Student: A leucine on one of the target's helices sits in the middle of this site. The target is a glutaredoxin domain-containing protein from Actinomycetota, and the binder is a nanobody, numbered sequentially along its chain.

Target: MSEVIFYGADWCSDCRRSKAQLNELGVKYELRDVEKEPEFAIQSELVAGRKNIPVILFEDGKFLVEPSNIQLADALRERGLIA

Starting binder: QVQLQESGGGLVQAGGSLRLSCAASERTFIINTAGWFRQGPGKEREFAAAISASGDRTYYADSVKGRFTISRDNDKNTVYLQMNSLKPDDTAVYYCAAAVFDTSLGDTPDGYSFYWGQGTQVTVSS

This is the structural model for those sequences.
Amino acid sequence: MSEVIFYGADWCSDCRRSKAQLNELGVKYELRDVEKEPEFAIQSELVAGRKNIPVILFEDGKFLVEPSNIQLADALRERGLIA
Amino acid sequence: QVQLQESGGGLVQAGGSLRLSCAASERTFIINTAGWFRQGPGKEREFAAAISASGDRTYYADSVKGRFTISRDNDKNTVYLQMNSLKPDDTAVYYCAAAVFDTSLGDTPDGYSFYWGQGTQVTVSS
Repeated sequence: MSEVIFYGADWCSDCRRSKAQLNELGVKYELRDVEKEPEFAIQSELVAGRKNIPVILFEDGKFLVEPSNIQLADALRERGLIA
Repeated sequence: QVQLQESGGGLVQAGGSLRLSCAASERTFIINTAGWFRQGPGKEREFAAAISASGDRTYYADSVKGRFTISRDNDKNTVYLQMNSLKPDDTAVYYCAAAVFDTSLGDTPDGYSFYWGQGTQVTVSS
């Protein structure tokens, strides 16, 4: 299982913002594009309980939905994925 | 610590039926959105079915549509997969996966997590 799974779509501005943050921080993640694969849209809703994206799922089962940059950074730091 | 526990797997003849159940280990853990995934021999894990928290939306993989029915009993905090007209190709380990809400933490982001069960083997003989 990847340490970070990212459910999102290119049209979604929050998805682009959070992907850019992960890339800038050098955090590896598995991208699951919900438009290219309908099953990923179902998985995203299964994880988050709602259709909003992005959904960012960590190995410990915790997840974020449409997080701010501060929220994402805090979650990454808490898990030792950034300093 | 949350565990999702599958039951109901086993050996069945082709054309037969099985009903899988999925329940949480602790009564403070409420199953929200839930689904079933399966992994056949030499194959990647694949989606089979999913159900919304209220049960008003269900989703099925094309390979099981019309033969499998996902349902839930929220009074029992349990999710089911009714599998009819089973074929040898349905042989797989079946995993429950669900968003789980921990009522001891209240309705906060920290109270929600996504978990997998340990899996239950389903074997369909010809």

How do they meet?

Tutor: All structures and effects on binding here are computed, with no experiment behind them. That leucine is the target's Leu46, touched by the binder's Thr33, Phe37 and Phe114. The binder's framework and CDR2 lie along the same helix, while CDR3 reaches the strand carrying the target's Lys62 and Phe63.

Student: What does Y59R+Y112N in the binder do to the strength of the complex?

Tutor: It is predicted to weaken it greatly, leaving no reliable pose. Tyr59 in CDR2 packs against the target's Ile42 and Glu45 and hydrogen-bonds to the latter, while Tyr112 in CDR3 rests on the target's Phe63. Losing both rings probably costs packing, but their effects can't be separated.

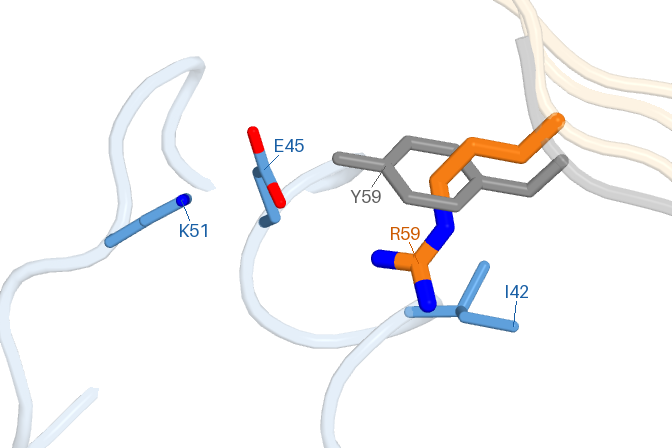
Y59R near the target's Ile42, Glu45 and Lys51, with the old side chain gray, the new one orange and target residues blue. Each close-up shows one of several predicted models, with close polar atoms joined by dashes; only those that persist from model to model count as bonds in the text.

Student: Does T33V+R57Q improve binding?

Tutor: No, predicted binding falls sharply, and the binder's position becomes uncertain. Valine lacks the hydroxyl of CDR1's Thr33, which hydrogen-bonds to the target's Leu46 backbone. Glutamine lacks the charge that lets CDR2's Arg57 form a salt bridge with the target's Glu45. Either loss could matter.

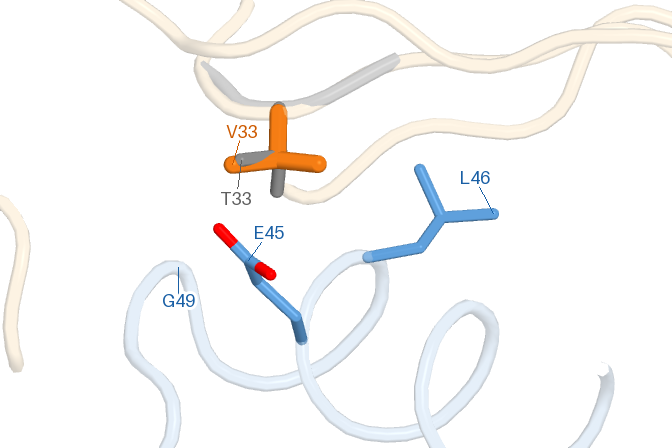
T33V overlaid on the earlier pose, beside the target's Glu45, Leu46 and Gly49.

Student: Would S113K+F114L be a stronger or a weaker candidate?

Tutor: Much weaker, the prediction suggests, with no settled pose. In CDR3, Ser113 hydrogen-bonds to the target's Lys62, and Phe114 nestles against the target's Leu46, Val47 and Leu57. Lysine may bring charge repulsion, and leucine may fill that greasy patch less well.

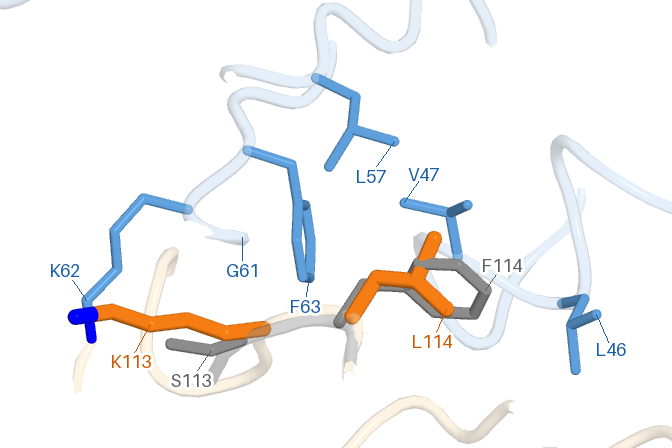
S113K+F114L overlaid on the earlier pose, near the target's Leu46, Val47, Leu57 and Lys62.

Student: What does F114P do to the complex?

Tutor: It weakens it severely in the model, which finds no dependable arrangement. Besides packing, the binder's Phe114 forms a backbone hydrogen bond with the target's Gly61. Proline has neither an aromatic ring nor a backbone NH, so it may compromise both roles.

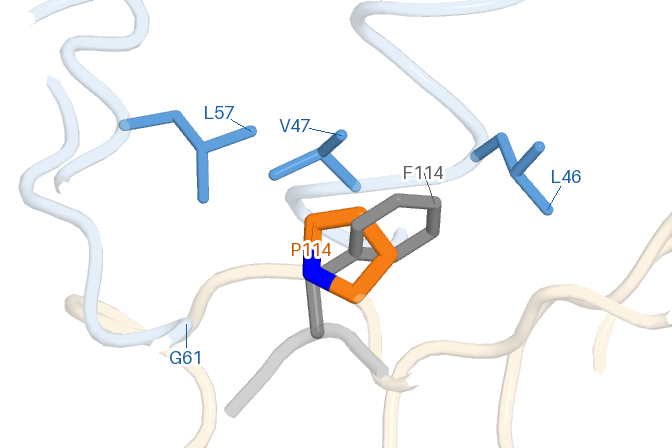
F114P overlaid on the earlier pose, among the target's Leu46, Val47, Leu57 and Gly61.

Student: Is binding any better with D110G+F114L?

Tutor: No, it is predicted to be far worse, without a trustworthy pose. CDR3's Asp110 makes a backbone hydrogen bond to the target's Lys62. Glycine could keep that but might loosen the loop, and leucine again removes the neighboring ring at 114.

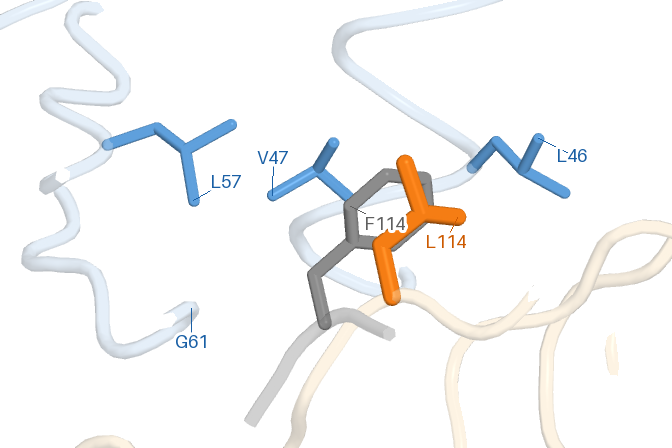
F114L among the target's Leu46, Val47, Leu57 and Gly61.

Student: Is A34K a stronger or a weaker candidate?

Tutor: Far weaker, as modelled, with no clear placement. Ala34 in CDR1 only grazes the target's Leu46. A long, charged side chain probably has no room there, or disturbs the nanobody's own packing.

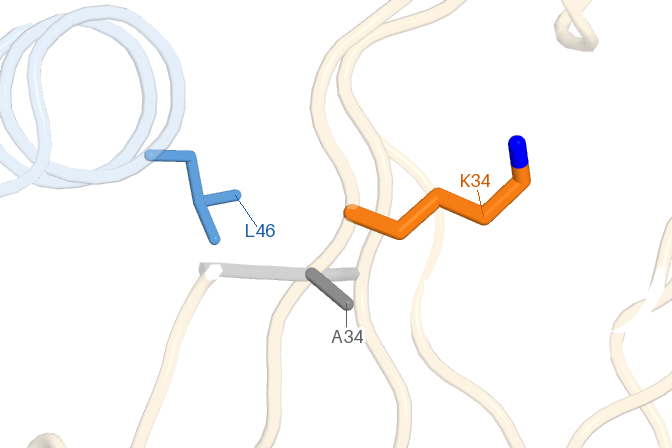
A34K beside the target's Leu46.

Student: How does F114W affect the complex?

Tutor: Predicted strength drops steeply, and the pose is unresolved. Tryptophan is aromatic too, but its larger ring system may not fit against the target's Leu46, Val47 and Leu57. Shape seems to matter as well as hydrophobicity.

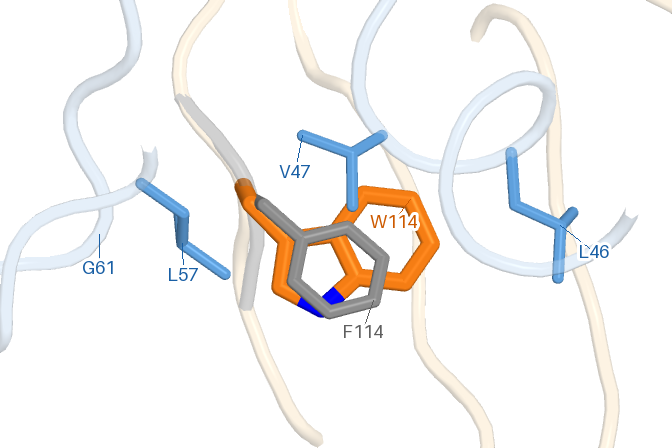
F114W among the target's Leu46, Val47, Leu57 and Gly61.

Student: Does T33S improve binding?

Tutor: Yes, predicted binding improves, and this becomes the working design. Serine keeps the packing and the hydrogen bond to the target's Leu46 backbone, but no longer touches the target's Gly49. Dropping a methyl may ease a tight fit, though the contacts alone don't explain the gain.

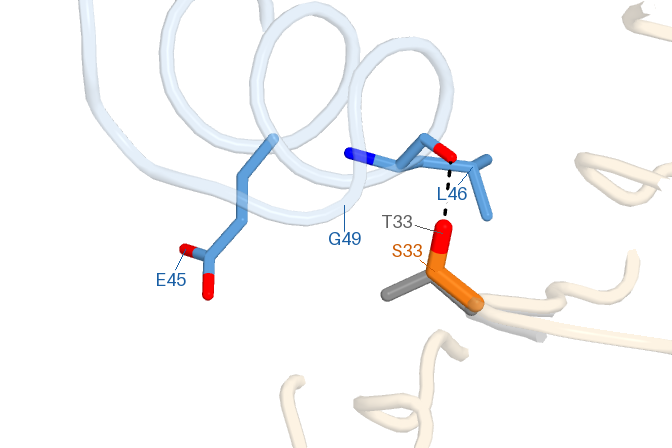
T33S beside the target's Glu45, Leu46 and Gly49.

Student: Would G111D+S113W be stronger or weaker than that?

Tutor: Much weaker by prediction, with no convincing pose. CDR3's Gly111 only brushes the target's Lys62, but its flexibility may help shape the loop. Tryptophan also removes the hydroxyl of the binder's Ser113 and adds considerable bulk. Either could be responsible.

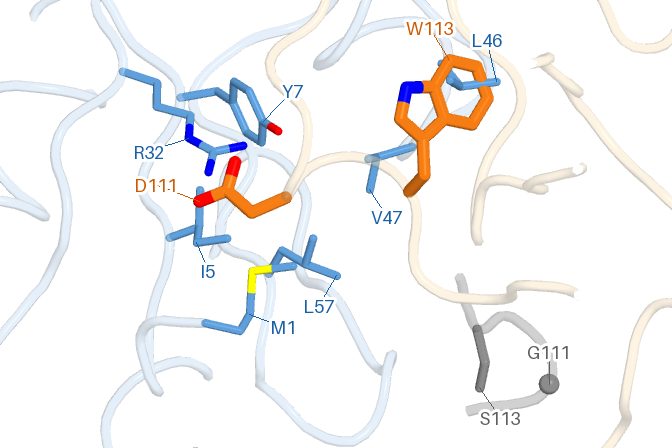
G111D+S113W overlaid on the earlier pose, with target residues including Tyr7, Leu46, Val47 and Leu57.

Student: What does S113R+F114L do?

Tutor: It greatly weakens the modelled complex, whose arrangement becomes doubtful. A positive charge again arrives near the target's Lys62 as the binder loses Phe114. Every F114L variant so far fares badly, but each carries another substitution, so leucine's share is uncertain.

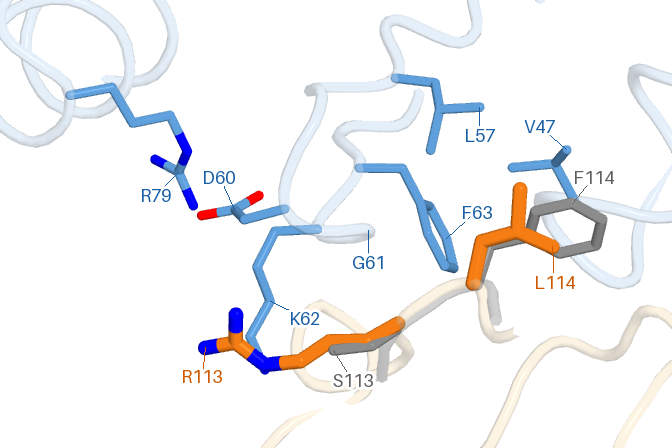
S113R+F114L overlaid on the earlier pose, with target residues including Val47, Leu57, Asp60 and Lys62.

Student: Does A34V+Y112F bind better than the working design?

Tutor: No, computed binding declines heavily. Yet the binder's Val34 still skims the target's Leu46, and its Phe112 still lies on the target's Phe63. These contacts don't account for the drop; the added bulk or the missing hydroxyl might.

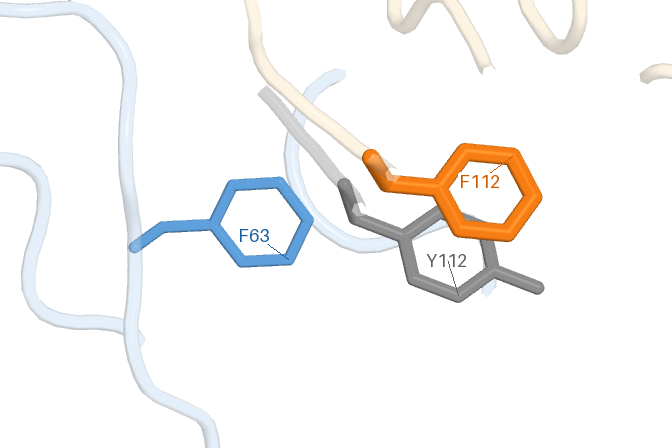
Y112F beside the target's Phe63.

Student: Is T28S a stronger or a weaker candidate?

Tutor: Neither; it is predicted to be about equivalent, so the working design keeps Thr28. Neither side chain at this CDR1 position makes lasting contact with the target.

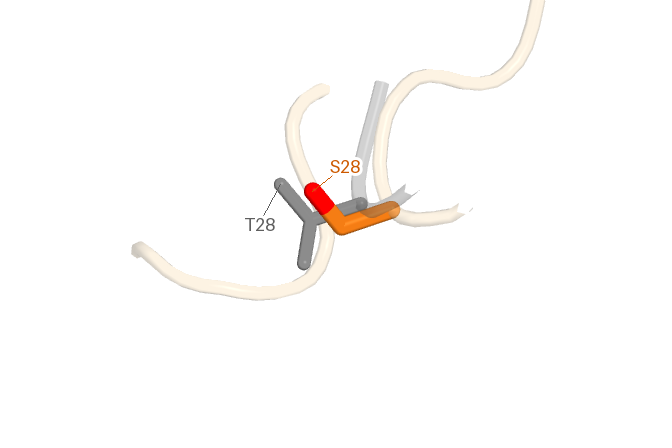
T28S, with no target residue close enough to draw.

Student: What does S33D+R57K do to the complex?

Tutor: It is expected to weaken it greatly. The binder's Asp33 still touches the target's Leu46 but loses the hydrogen bond, plausibly because a carboxylate can't donate to a backbone carbonyl. Lys57, though positive, loses the salt bridge to the target's Glu45, and the binder's Tyr59 lets go of that glutamate too. Added packing of the binder's Phe37 on the target's Gln43 doesn't compensate.

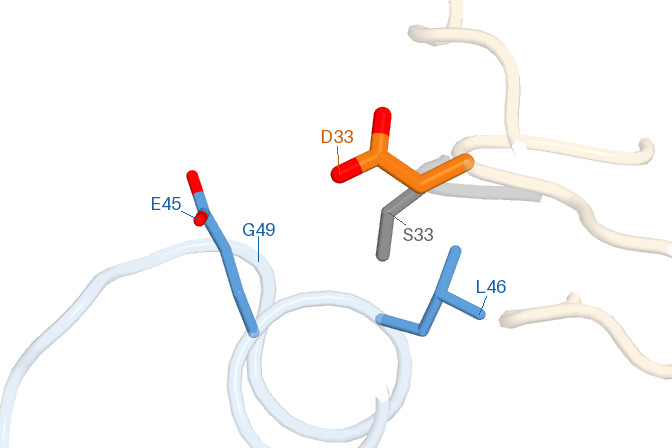
S33D beside the target's Glu45, Leu46 and Gly49.

Student: Does S33L improve binding?

Tutor: No, predicted binding is far poorer, and no pose stands out. Leucine can't replace serine's hydrogen bond to the target's Leu46 backbone, and it probably crowds the helix.

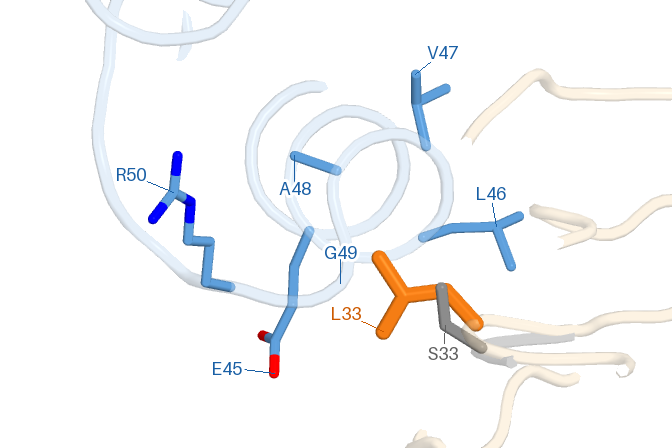
S33L overlaid on the earlier pose, beside the target's Glu45 through Arg50.

Student: Would T28S+A99Q be stronger or weaker?

Tutor: Much stronger in the prediction, and both substitutions join the working design. Ala99 in CDR3 hardly reaches the target's Leu46 and Val47. Glutamine hydrogen-bonds to the backbone of the target's Val47 and Ala48 and packs against its Phe63. Its amide suits the end of a helix, where carbonyls lack partners. Since T28S alone changes little, A99Q probably supplies the gain.

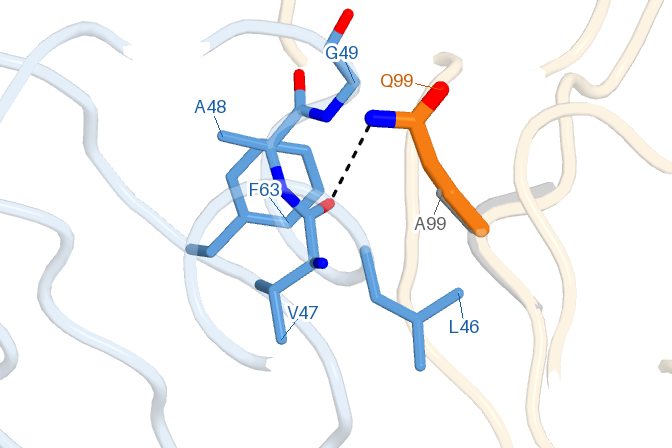
A99Q near the target's Leu46, Val47, Ala48, Gly49 and Phe63.

Student: What does G111A+S113H do to the complex?

Tutor: It strengthens it, by prediction, and both are carried forward. The binder's His113 trades serine's hydrogen bond for packing on the target's Gly61 and Lys62, while Ala111 makes no persistent contact. The binder's Asp110 and Tyr112 lose backbone hydrogen bonds to that lysine, but Asp110 gains a salt bridge with it. The loop seems to resettle, and neither substitution can take sole credit.

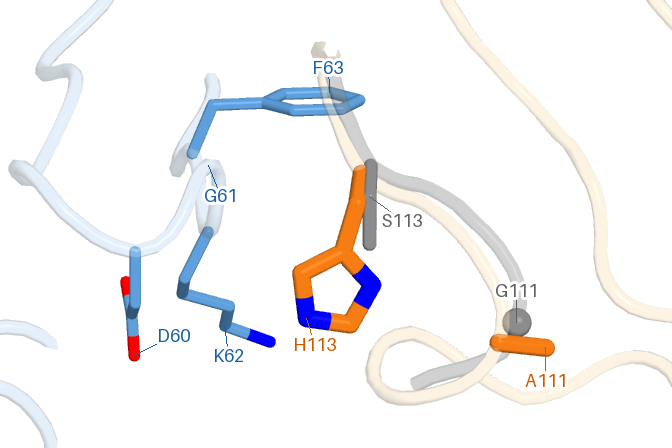
G111A+S113H beside the target's Asp60, Gly61, Lys62 and Phe63.

Student: Does Y59I+Y115E improve on that?

Tutor: No, modelled binding falls a long way. The binder's Ile59 scarcely meets the target's Ile42 and loses tyrosine's hold on the target's Glu45. In CDR3, Glu115 gives up a faint contact with the target's Asp60, which may repel it. The binder's Asp110 also reverts from its salt bridge to a backbone hydrogen bond.

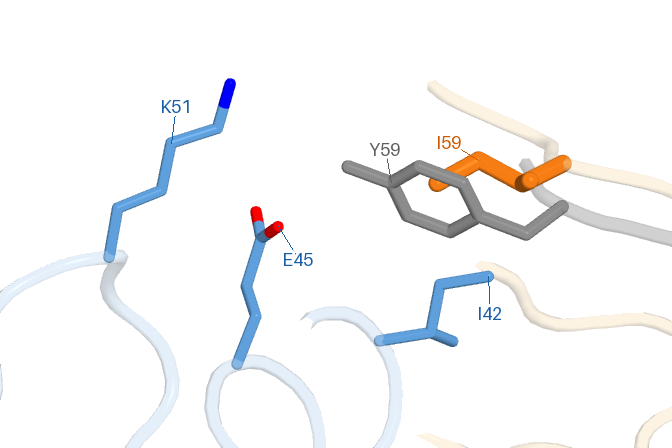
Y59I near the target's Ile42, Glu45 and Lys51.

Student: Is F114I a stronger or a weaker candidate?

Tutor: Far weaker, the model suggests. Isoleucine still packs against the target's Leu46 and Val47, but loses its Leu57 and the backbone hydrogen bond to its Gly61. The shorter, branched side chain apparently can't span the patch as phenylalanine does.

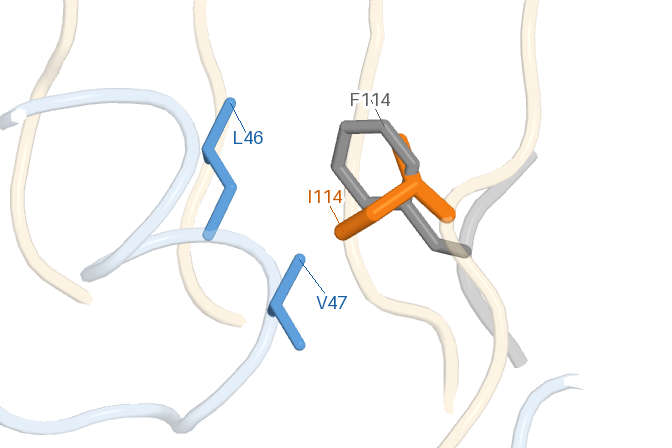
F114I beside the target's Leu46 and Val47, with the old binder overlaid on the new pose.

Student: Which design is best overall?

Tutor: The one carrying T28S+T33S+A99Q+G111A+S113H. It is predicted to bind far better than the start, with a confidently modelled interface.

Final binder: QVQLQESGGGLVQAGGSLRLSCAASERSFIINSAGWFRQGPGKEREFAAAISASGDRTYYADSVKGRFTISRDNDKNTVYLQMNSLKPDDTAVYYCAAQVFDTSLGDTPDAYHFYWGQGTQVTVSS

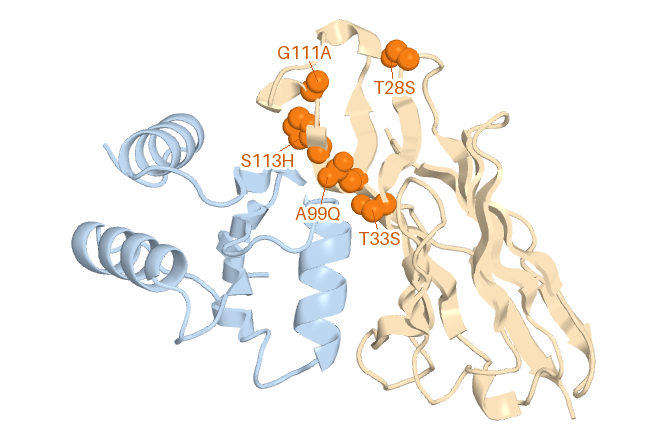
The final complex, with the target pale blue, the binder pale orange and side chains that differ from the start as orange spheres.

Student: So what does this target want from a binder?

Tutor: The predictions favor phenylalanine at binder position 114, spanning the target's Leu46, Val47 and Leu57. They favor hydrogen bonds to the helix backbone from a small serine at 33 and a longer glutamine at 99. The binder's Arg57 and Tyr59 hold the target's Glu45, its Tyr112 covers Phe63, and its Asp110 and His113, alongside Ala111, engage Lys62, though the evidence for these comes from paired substitutions. The framework's Phe37 and Phe47 also pack along the helix but are never varied.

The predictions argue against replacing the binder's Phe114, enlarging its Ala34, or putting a bulky or hydroxyl-free side chain at 33. Less certainly, they disfavor a positive charge at 113, next to the target's Lys62.